# An antibody Fv against photosystem II assembly factor Psb28

The binder covered a patch of Psb28 made up of a helical face, an adjacent strand and nearby loops. This surface mixed exposed nonpolar side chains with arginines and aspartates.

Target sequence: MGAMAEIQFIRGINEEVVPDVRLTRARDGSSGQAMFYFDNPKIVQEGNLEVTGMYMVDEEGEIVTRDVNAKFINGQPVAIEATYTMRSPQEWDRFIRFMDRYAASHGLGFQKSENS

Starting heavy and light variable domains: VH: QVQLQQSDAELVKPGASVKISCKASGYIYPGDEIHWAKQKPEQGLEWIGYIDMDDGDTKYNEKFKGKATLTADKSSSTAYMQLNSLTSEDSAVYFCKRLYKPHWGQGTTLTVSS VL: DIQMTQSPASLSVSVGETVTITCRASENINNWLAWYQQKQGKSPQLLVYAEPPLVDGVPSRFSGSGSGTQYSLKINSLQSEDFGSYYCQHLYGDPYTFGGGTRLEIK

Co-folded model of the target and the binder:
């Protein structure tokens, strides 16, 4: 657990809810995407809905996406979805280095749908 | 750091089948792919196909359809390649590799000998 | 299917020389290309990508360049540990074909 890797919706404030993440590749091969789903994240629980981006922060610096959307049920925010697009193998590698550190620091968030 | 550990070398007779494993030490993300390649002695690399470790989706080089079958066990983070109806042309070293942040397994030598 | 044409197939050179290995893709692969080094008896290892910066732990004498369909690996001031085989692979989509390889031998 040497490297700290965190996800933030406001710079400097760590999001403690671990997202579901799925990697996909555009059909034409021109890009890849990482799609994040945060179920009832702490930022939502605290009532701050002025989320303008998602910051993936580790020892190498920061990866940013602005493709971040709150999801609502009956007018109440319940989730955040974010998409990070990668357009080169270097961006892929940088992203996976972040994710490896994040997964090591935060455990099994990628298995949330398998209740046990 | 994710590492890929492949099963031991195999010596088999023509007509048999073999199943080569590739175990990932580390978390494999949904949509992360394990790719397979073949290298005959003193020759180049051929891409065989890949499998998505989460949902089992596969793609094959047309040359290897019917020869290779790729499967995965998500709970053990292990990918498998089964090779069927073996002939001497299947004698090679077989590698697995991760697509993103590419690391290669150490290789599994398959010898098909009468 | 995207075909990768790698040249030369082999090259005999002395330590200290500069070498260039090329790969041509039959279609635009938009810089989705990796170069691997393979020592005899070992698995391939990622060396560099198409664009020059940034594979940690790789000596600066290695550099990738190119765009579209034409890509090159350059090795400046060859060292004795650099002999072996070199392969390109496009990462654009299936089939993820490799170049035919280049065997780099010490003269």
């Amino acid at each position: 657990m040497g490297a700290m890797a965190e996800i933030q919706f406001i710079r400097g404030i760590n999001e403690e809810v671990v997202p579901d993440v799925r990697l996909t590749r555009a059909r034409d091969g021109s890009s890849g995407q990482a799609m994040f789903y945060f179920d009832n994240p702490k930022i939502v629980q605290e009532g701050n809905l002025e989320v303008t981006g998602m910051y993936m922060v580790d020892e190498e610096g920061e990866i940013v996406t602005r493709d971040v959307n709150a999801k609502f049920i009956n007018g109440q925010p319940v989730a955040i979805e974010a998409t990070y697009t990668m357009r080169s193998p270097q961006e892929w590698d940088r992203f996976i280095r972040f994710m490896d550190r994040y997964a090591a620091s935060h455990g099994l968030g990628f298995q949330k749908s398998e209740n046990s | 750091q994710v590492q890929l550990q492949q099963s031991d070398a195999e010596l088999v007779k023509p007509g048999a089948s073999v199943k080569i494993s590739c175990k990932a030490s580390g978390y494999i993300y949904p949509g992360d792919e394990i790719h397979w390649a073949k290298q005959k002695p003193e020759q180049g690399l051929e891409w065989i196909g890949y499998i998505d470790m989460d949902d089992g989706d596969t793609k094959y080089n047309e040359k290897f359809k019917g020869k290779a079958t790729l499967t995965a066990d998500k709970s053990s983070s292990t990918a498998y390649m089964q090779l069927n109806s073996l002939t001497s042309e299947d004698s090679a070293v077989y590698f697995c590799k991760r697509l993103y942040k590419p690391h290669w397994g150490q290789g599994t030598t398959l010898t098909v000998s009468s | 299917d995207i075909q990768m044409t790698q040249s030369p197939a082999s090259l005999s050179v002395s330590v200290g020389e500069t070498v260039t290995i090329t790969c041509r893709a039959s279609e635009n692969i938009n810089n989705w290309l990796a170069w691997y080094q393979q020592k005899q008896g070992k698995s391939p290892q990622l060396l560099v990508y198409a664009e020059p910066p940034l594979v940690d732990g790789v000596p600066s004498r290695f550099s990738g360049s190119g765009s579209g369909t034409q890509y090159s690996l350059k090795i400046n001031s060859l060292q004795s540990e650099d002999f072996g085989s070199y392969y390109c692979q496009h990462l654009y989509g299936d089939p993820y074909t490799f170049g035919g390889g280049t065997r780099l031998e010490i003269k």

All structures and outcomes here were computed, not measured. Numbering runs sequentially along each chain; binder residues are marked heavy or light, and unmarked residues belong to the target. Each mutant was compared with its parent, the best design at that point.

## Heavy Arg98Pro/Tyr100Asn and light Tyr49His

Heavy Arg98 formed a salt bridge with Asp100, and heavy Tyr100 lay against Trp92. Light Tyr49 covered Pro89, Gln90 and Asp93, hydrogen-bonding to the last.

The prediction flagged a large possible affinity loss, with no reliable binding geometry. Removing a charge pair and two large rings probably undercut the grip on the helix.

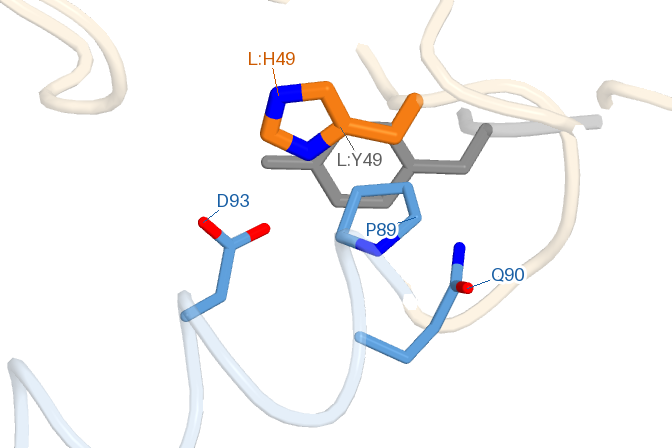
Light Tyr49His beside Pro89, Gln90 and Asp93, with the old side chain gray, the new one orange and target residues blue. Each close-up shows one of several predicted models, with close polar atoms joined by dashes; a bond that most other predictions lack is treated as absent in the text.

## Heavy Pro30Thr and light Asn31Ala/Glu51Asp

Heavy Pro30 rested on Arg22 and shared a backbone hydrogen bond with Leu23. Light Asn31 grazed Pro89, and the light Glu51 backbone bonded to Gln90.

This sequence was predicted to bind more loosely, and its placement was uncertain. Proline restricts backbone rotation, so threonine may have loosened the loop that met the strand.

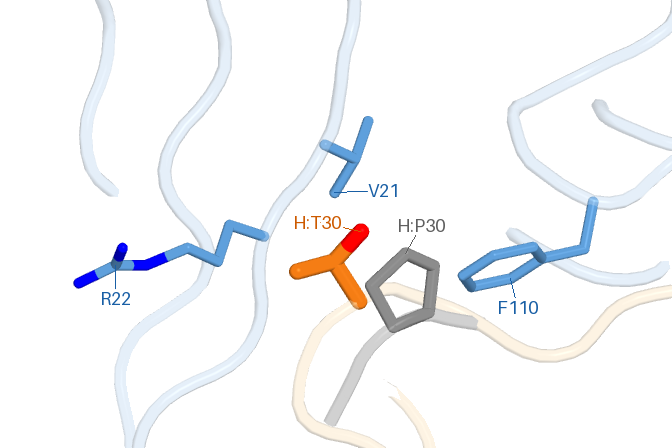
Heavy Pro30Thr near Val21, Arg22 and Phe110.

## Heavy Arg98Trp/Tyr100Gly and light Leu91Ile

Heavy Arg98 and Tyr100 engaged Asp100 and Trp92, respectively, while the light Leu91 backbone bonded to Arg25.

By the model's reckoning, this mutant was a far weaker binder than the parent. It could not be docked with confidence. Tryptophan cannot form a salt bridge, and glycine offers Trp92 no side chain; either could have mattered.

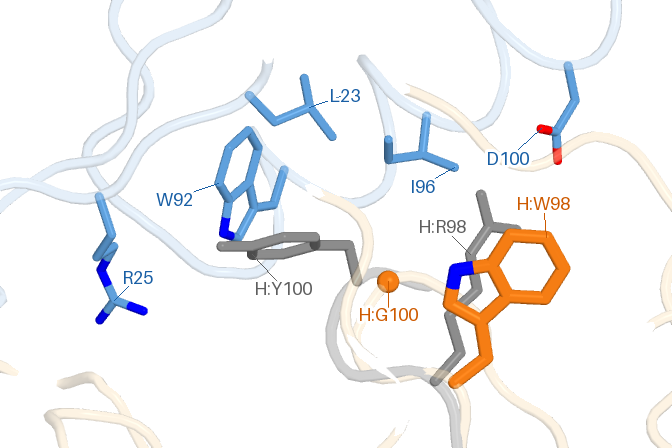
Heavy Tyr100Gly/Arg98Trp laid onto the parent's pose, near Trp92, Ile96 and Asp100.

## Heavy Tyr100Arg and light Leu91Phe

Heavy Tyr100 leaned on Trp92, and light Leu91 held Arg25 through its backbone.

The modelled interaction lost much of its strength, and no dependable arrangement emerged. Arginine may have been repelled by nearby Arg25, or phenylalanine may have crowded the site.

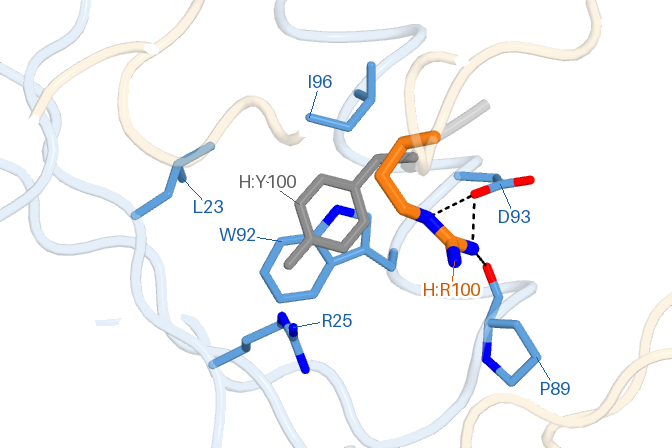
Heavy Tyr100Arg among Arg25, Pro89, Trp92 and Asp93.

## Heavy Tyr29Trp/Tyr100Pro and light Glu51Tyr

Heavy Tyr29 nestled against Leu23, Ile96 and Met99, hydrogen-bonding to Asp100 and the helix backbone. Heavy Tyr100 met Trp92, and light Glu51 bonded to Gln90.

A large affinity loss was predicted, with the binder's position unresolved. Tryptophan may have been too bulky for its niche, and proline may have distorted CDR-H3, the third heavy-chain binding loop.

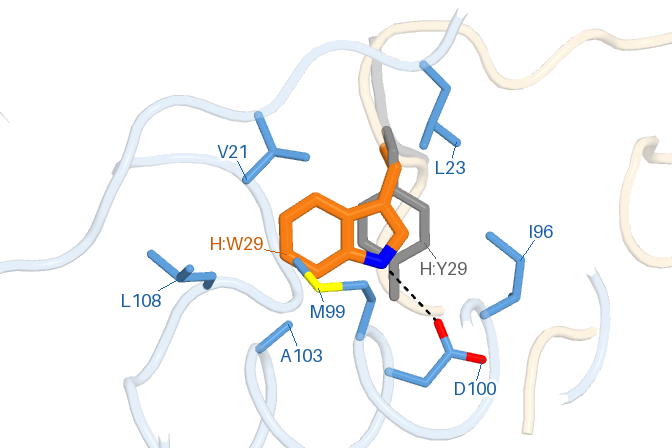
Heavy Tyr29Trp near Leu23, Ile96, Met99 and Asp100.

## Light Glu51Asn/Tyr92Lys

Light Glu51 made its backbone bond to Gln90. Light Tyr92 lay along Asp28 and Gly29 and hydrogen-bonded to Arg25 and Asp28.

This sequence was expected to bind far more loosely, and yielded no trustworthy complex. Both substitutions made the binder more positive, perhaps a poor match for the target's arginines.

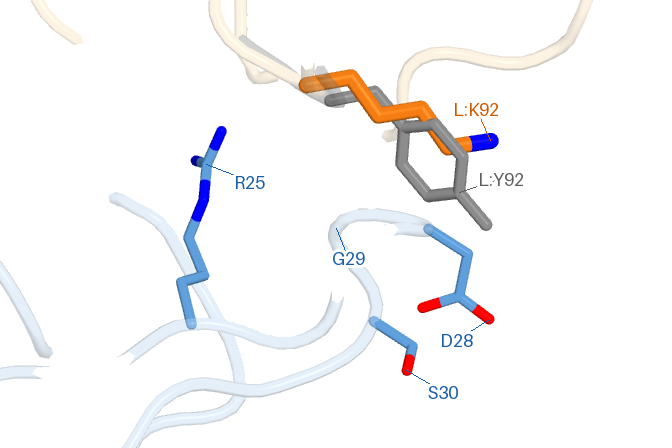
Light Tyr92Lys beside Arg25, Asp28 and Gly29.

## Heavy Tyr27Trp and light Gly93Tyr/Tyr96Leu

Heavy Tyr27 contacted Gln111, light Gly93 had no steady partner, and light Tyr96 brushed Arg25.

The model rated this mutant a far stronger binder, and it became the parent. Heavy Trp27 spread across Asp100, Ala103, Leu108 and Gln111. Light Tyr93 reached Asp28 as light Tyr92 let go of it, and light Leu96 only skimmed Arg25. Broader coverage probably helped, though no substitution was tested alone.

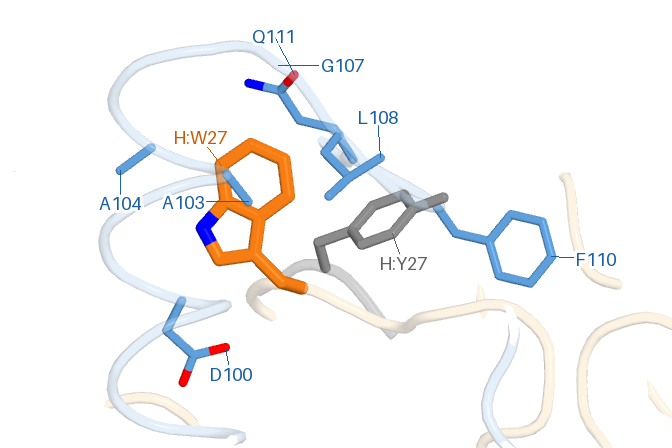
Heavy Tyr27Trp beside Asp100, Ala103, Leu108 and Gln111.

## Heavy Trp27Tyr/Lys101Thr and light Pro52Gly

Heavy Trp27 covered the patch around Ala103. Heavy Lys101 touched Ile96 and Arg97, paired with Asp100 and made a backbone bond to Asp93. Light Pro52 grazed Gln90.

The computed interaction gained strength, and all three substitutions were carried forward. Heavy Tyr27 settled on Leu108 and Gly109, while heavy Thr101 kept only Ile96. The backbones of light Gly52 and Tyr49 now bonded to Gln90, replacing light Glu51. Glycine's flexibility may have allowed a fit that outweighed the lost salt bridge.

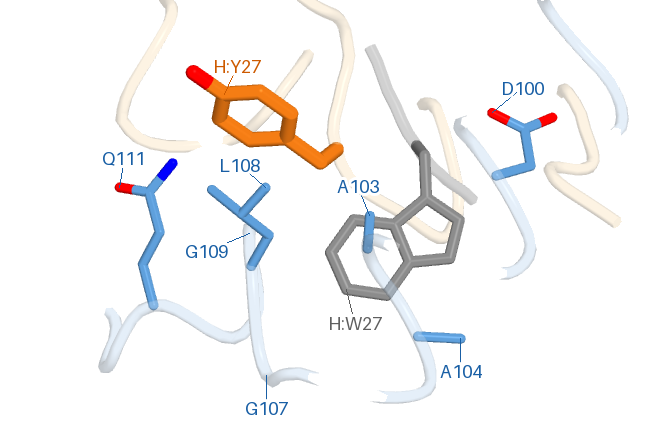
Heavy Trp27Tyr near Ala103, Leu108 and Gly109.

## Heavy Gly26Trp and light Leu96Phe

Neither heavy Gly26 nor light Leu96 held a steady contact in the parent.

The prediction flagged a possible affinity gain, making this the new parent. Light Phe96 lay against Arg25, which also gained a hydrogen bond from heavy Tyr50, while heavy Trp26 merely brushed Asp100. Aromatic faces suit arginine's flat, charged end, which may have offset the loss of salt bridges from heavy Asp52 and Asp54 to Arg22.

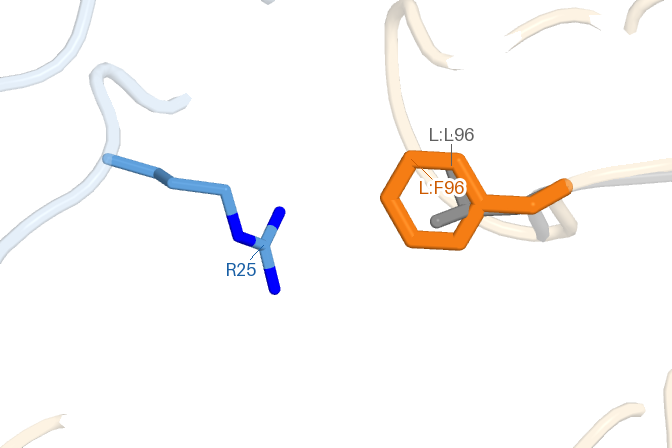
Light Leu96Phe beside Arg25.

## Heavy Asp32Leu and light Trp32Leu/Phe96Gln

Heavy Asp32 skimmed Leu23, light Trp32 spanned Arg87, Ser88, Pro89 and Trp92, and light Phe96 rested on Arg25.

Binding was predicted to be far looser. The binder shifted: heavy Leu32 found no steady partner, light Leu32 met only Gly29 and Pro89, and light Gln96 hardly reached Arg25. Heavy Tyr50 and Tyr100 also released Arg25, suggesting that the two lost rings had helped seat their neighbors.

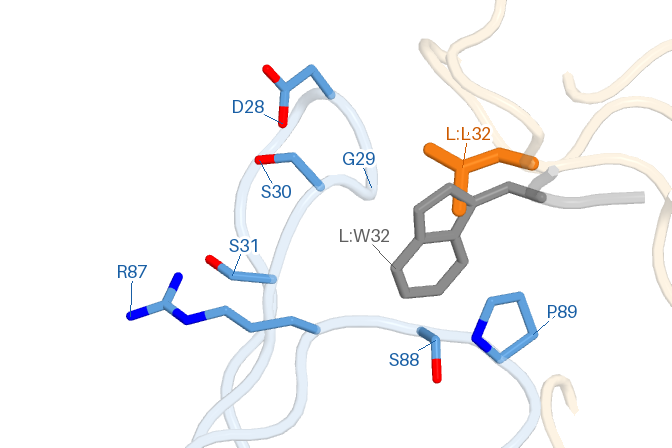
Light Trp32Leu near Gly29, Arg87, Ser88 and Pro89.

## Heavy Tyr27Asn/Tyr29Phe and light Tyr93Asp

Heavy Tyr27 covered Ala103, Leu108 and Gly109, and heavy Tyr29 met Val21, Met99 and Ala103. Light Tyr93 lightly touched Arg27, Asp28 and Gly29.

The model judged this mutant a weaker binder. Heavy Asn27 retained only Ala103, heavy Phe29 contacted Leu23, Ile96 and Met99, and light Asp93 grazed Arg27. Lost coverage at heavy 27 was a plausible cause, although charge near Asp28 could also have hurt.

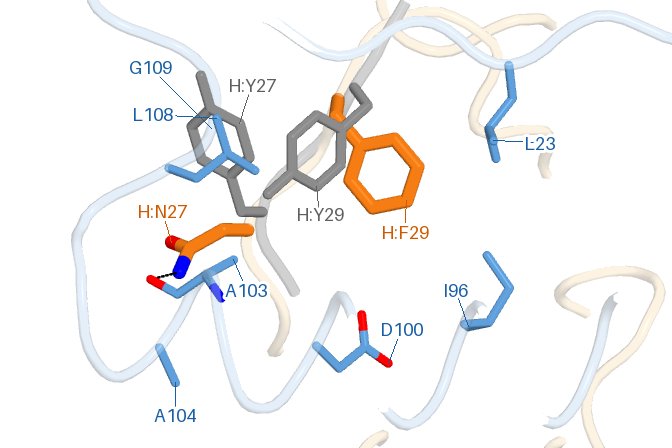
Heavy Tyr29Phe/Tyr27Asn near Leu23, Ile96, Ala103 and Leu108.

## Heavy Trp26Gly/Tyr29Leu and light Tyr93Ser

Heavy Trp26 and light Tyr93 made glancing contacts, whereas heavy Tyr29 sat against Val21, Met99 and Ala103.

The modelled interaction kept about the same strength, and the parent was retained. Heavy Leu29 fitted against Val21, Leu23 and Met99, suggesting that this niche did not require a ring. Heavy Gly26 and light Ser93 had no steady partners. New contacts from heavy Val2 to Asp100 may have balanced losses at Arg25.

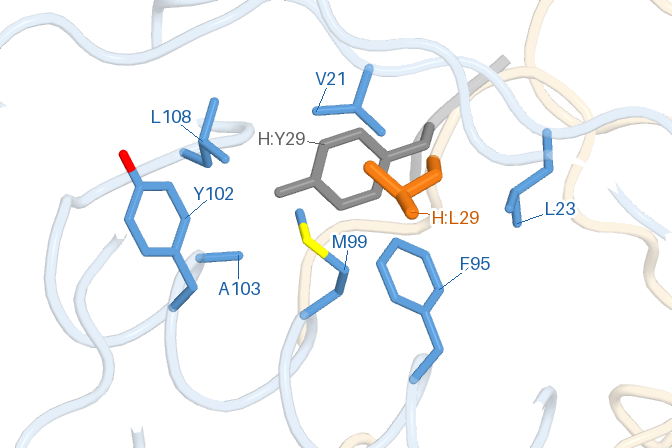
Heavy Tyr29Leu beside Val21, Leu23 and Met99.

## Heavy Tyr27Met/Gly31Val and light Trp32Glu

Heavy Tyr27 lay over Ala103, Leu108 and Gly109, heavy Gly31 brushed Leu23, and light Trp32 stretched from Arg87 to Trp92.

The computation flagged a large possible affinity loss and left the docking uncertain. Glutamate was probably a poor replacement for a broad ring against Pro89 and Trp92, and valine may have strained CDR-H1.

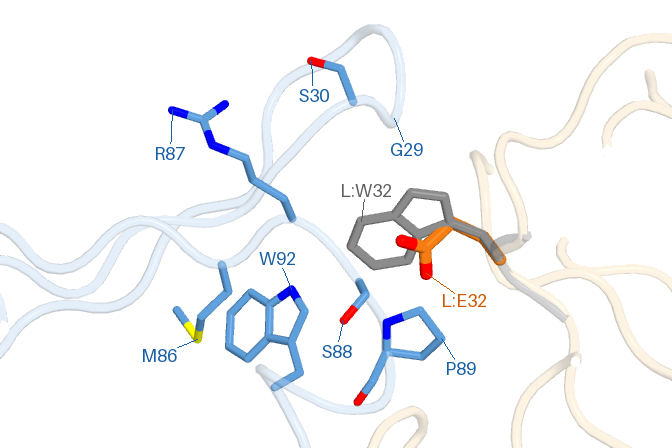
Light Trp32Glu laid onto the parent's pose, near Arg87, Ser88, Pro89 and Trp92.

## Heavy Trp26Gly/Thr101Asn and light Asn30Lys

Heavy Trp26 grazed Asp100, heavy Thr101 touched Ile96, and light Asn30 had no steady contact.

This sequence was predicted to bind more loosely. Heavy Asn101 kept Ile96 and added a backbone bond to Asp93, while heavy Gly26 and light Lys30 stayed unengaged. Light Leu91 lost Pro89, but contacts were gained elsewhere, so the structure offered no clear explanation.

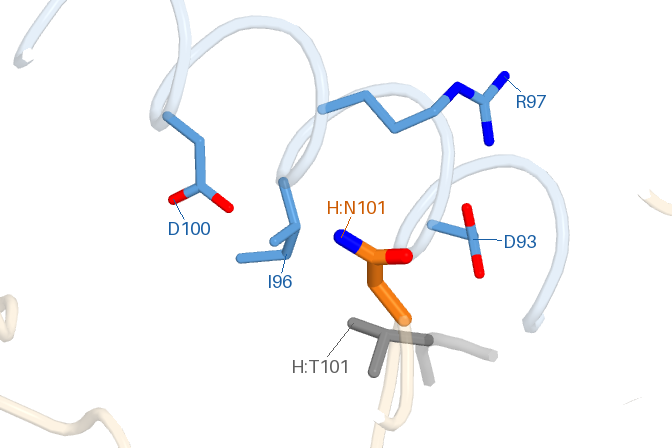
Heavy Thr101Asn near Asp93 and Ile96.

## Heavy Tyr100Phe and light Asn31His/Tyr92Leu

Heavy Tyr100 lay among Arg25, Pro89 and Trp92. Light Asn31 skimmed Pro89, and light Tyr92 covered Gly29.

By the model's reckoning, this mutant bound about as well as the parent, which stayed in place. Each new residue kept its predecessor's contacts. The hydroxyl at heavy 100 thus appeared dispensable, and leucine seemed sufficient to cover Gly29.

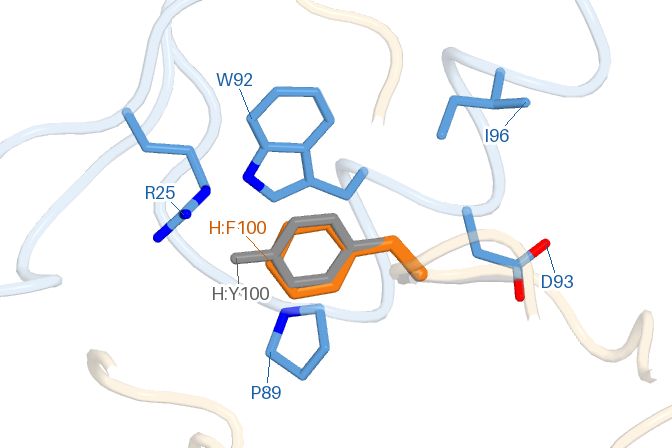
Heavy Tyr100Phe among Arg25, Pro89 and Trp92.

## Light Tyr93Phe/Phe96Tyr

Light Tyr93 brushed the loop from Arg27 to Gly29, and light Phe96 pressed against Arg25.

The computed interaction lost strength. Light Phe93 only grazed Asp28, and light Tyr96 scarcely met Arg25. Since serine had been tolerated at light 93, the added hydroxyl at light 96 was the likelier problem.

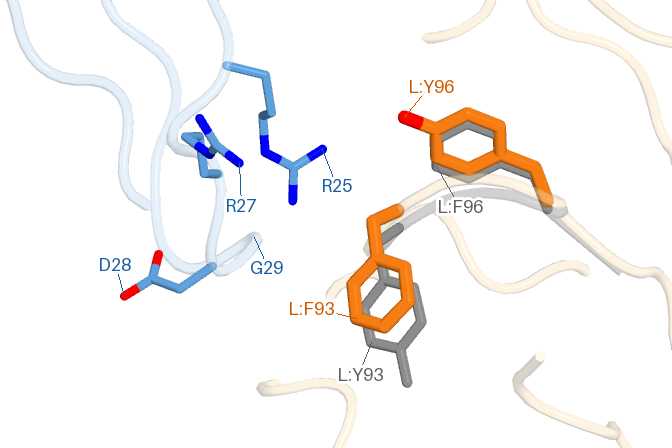
Light Tyr93Phe/Phe96Tyr near Arg25, Arg27, Asp28 and Gly29.

## Light Trp32Phe/Gly52Pro

Light Trp32 contacted Arg87, Ser88, Pro89 and Trp92, and the light Gly52 backbone bonded to Gln90.

The prediction pointed to an affinity loss. Light Phe32 no longer reached Trp92. Light Pro52 only brushed Gln90, which lost its backbone bond from light Tyr49 and regained that from light Glu51. The smaller ring, the stiffer loop or both could have been responsible.

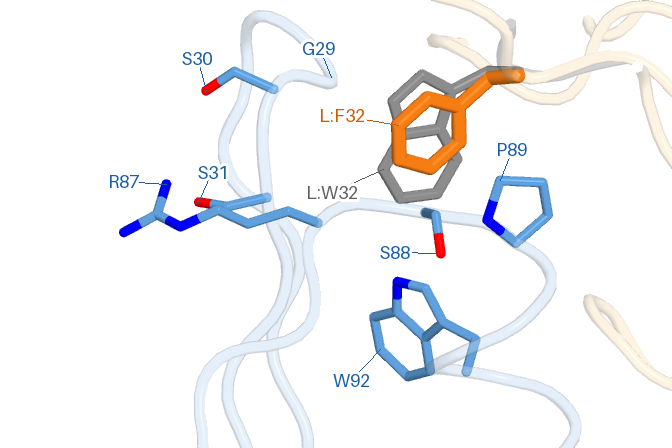
Light Trp32Phe beside Arg87, Ser88, Pro89 and Trp92.

## Heavy Gly31Ala/Leu99Ala/Pro102Phe

Heavy Gly31, Leu99 and Pro102 made only faint contact with Leu23, Ile96 and Asp93, respectively.

This sequence was expected to bind far more loosely, and no credible complex was found. Such faint contacts did not explain the loss; these residues may instead have maintained loop shape.

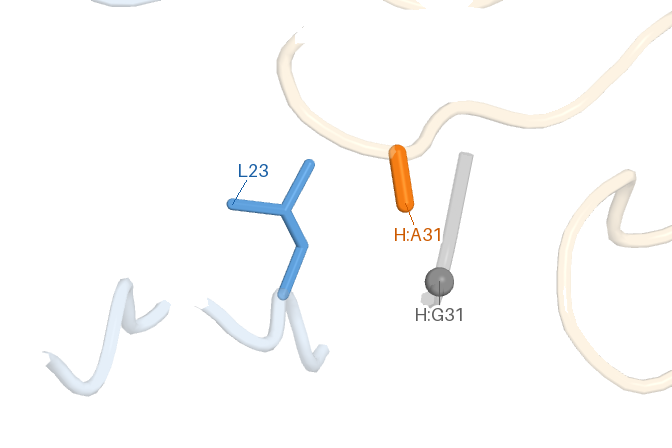
Heavy Gly31Ala laid onto the parent's pose, beside Leu23.

## The best design and what Psb28 wants

The best design carried heavy Gly26Trp/Lys101Thr and light Pro52Gly/Gly93Tyr/Tyr96Phe. It was predicted to bind far better than the starting design, with a confidently modelled interface.

Final sequences: VH: QVQLQQSDAELVKPGASVKISCKASWYIYPGDEIHWAKQKPEQGLEWIGYIDMDDGDTKYNEKFKGKATLTADKSSSTAYMQLNSLTSEDSAVYFCKRLYTPHWGQGTTLTVSS VL: DIQMTQSPASLSVSVGETVTITCRASENINNWLAWYQQKQGKSPQLLVYAEGPLVDGVPSRFSGSGSGTQYSLKINSLQSEDFGSYYCQHLYYDPFTFGGGTRLEIK

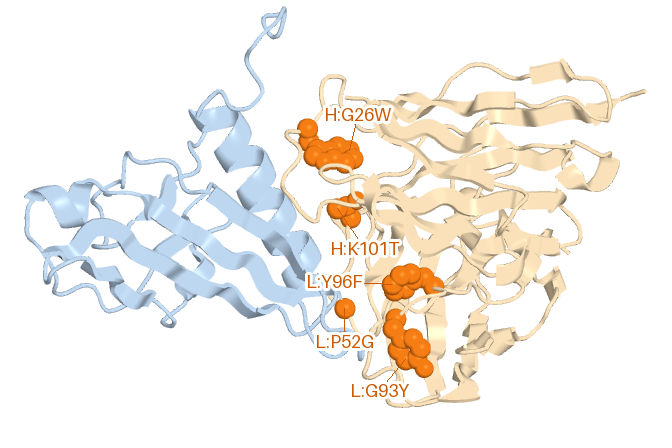
The final complex, with the target pale blue, the binder pale orange and side chains differing from the start as orange spheres.

Although substitutions always came in groups, the predictions favored an aromatic cluster around Pro89 and Trp92: tryptophan at light 32, tyrosine at light 49, and tyrosine or phenylalanine at heavy 100. At Arg25 they favored phenylalanine at light 96, supported by a salt bridge from heavy Glu33 and a hydrogen bond from heavy Tyr50.

Elsewhere, the favored choices were heavy Arg98 opposite Asp100, heavy Thr101 against Ile96, heavy Pro30 along the strand and light Gly52 beside Gln90. Heavy 27 suited a large ring near Leu108, while heavy 29 and light 92 accepted tyrosine or leucine. Heavy 26 and light 93 appeared less demanding.

The predictions argued against shrinking the central rings, replacing them with charged or polar residues, or disturbing heavy Gly31, Leu99 and Pro102, which may have shaped the loops despite hardly meeting the target.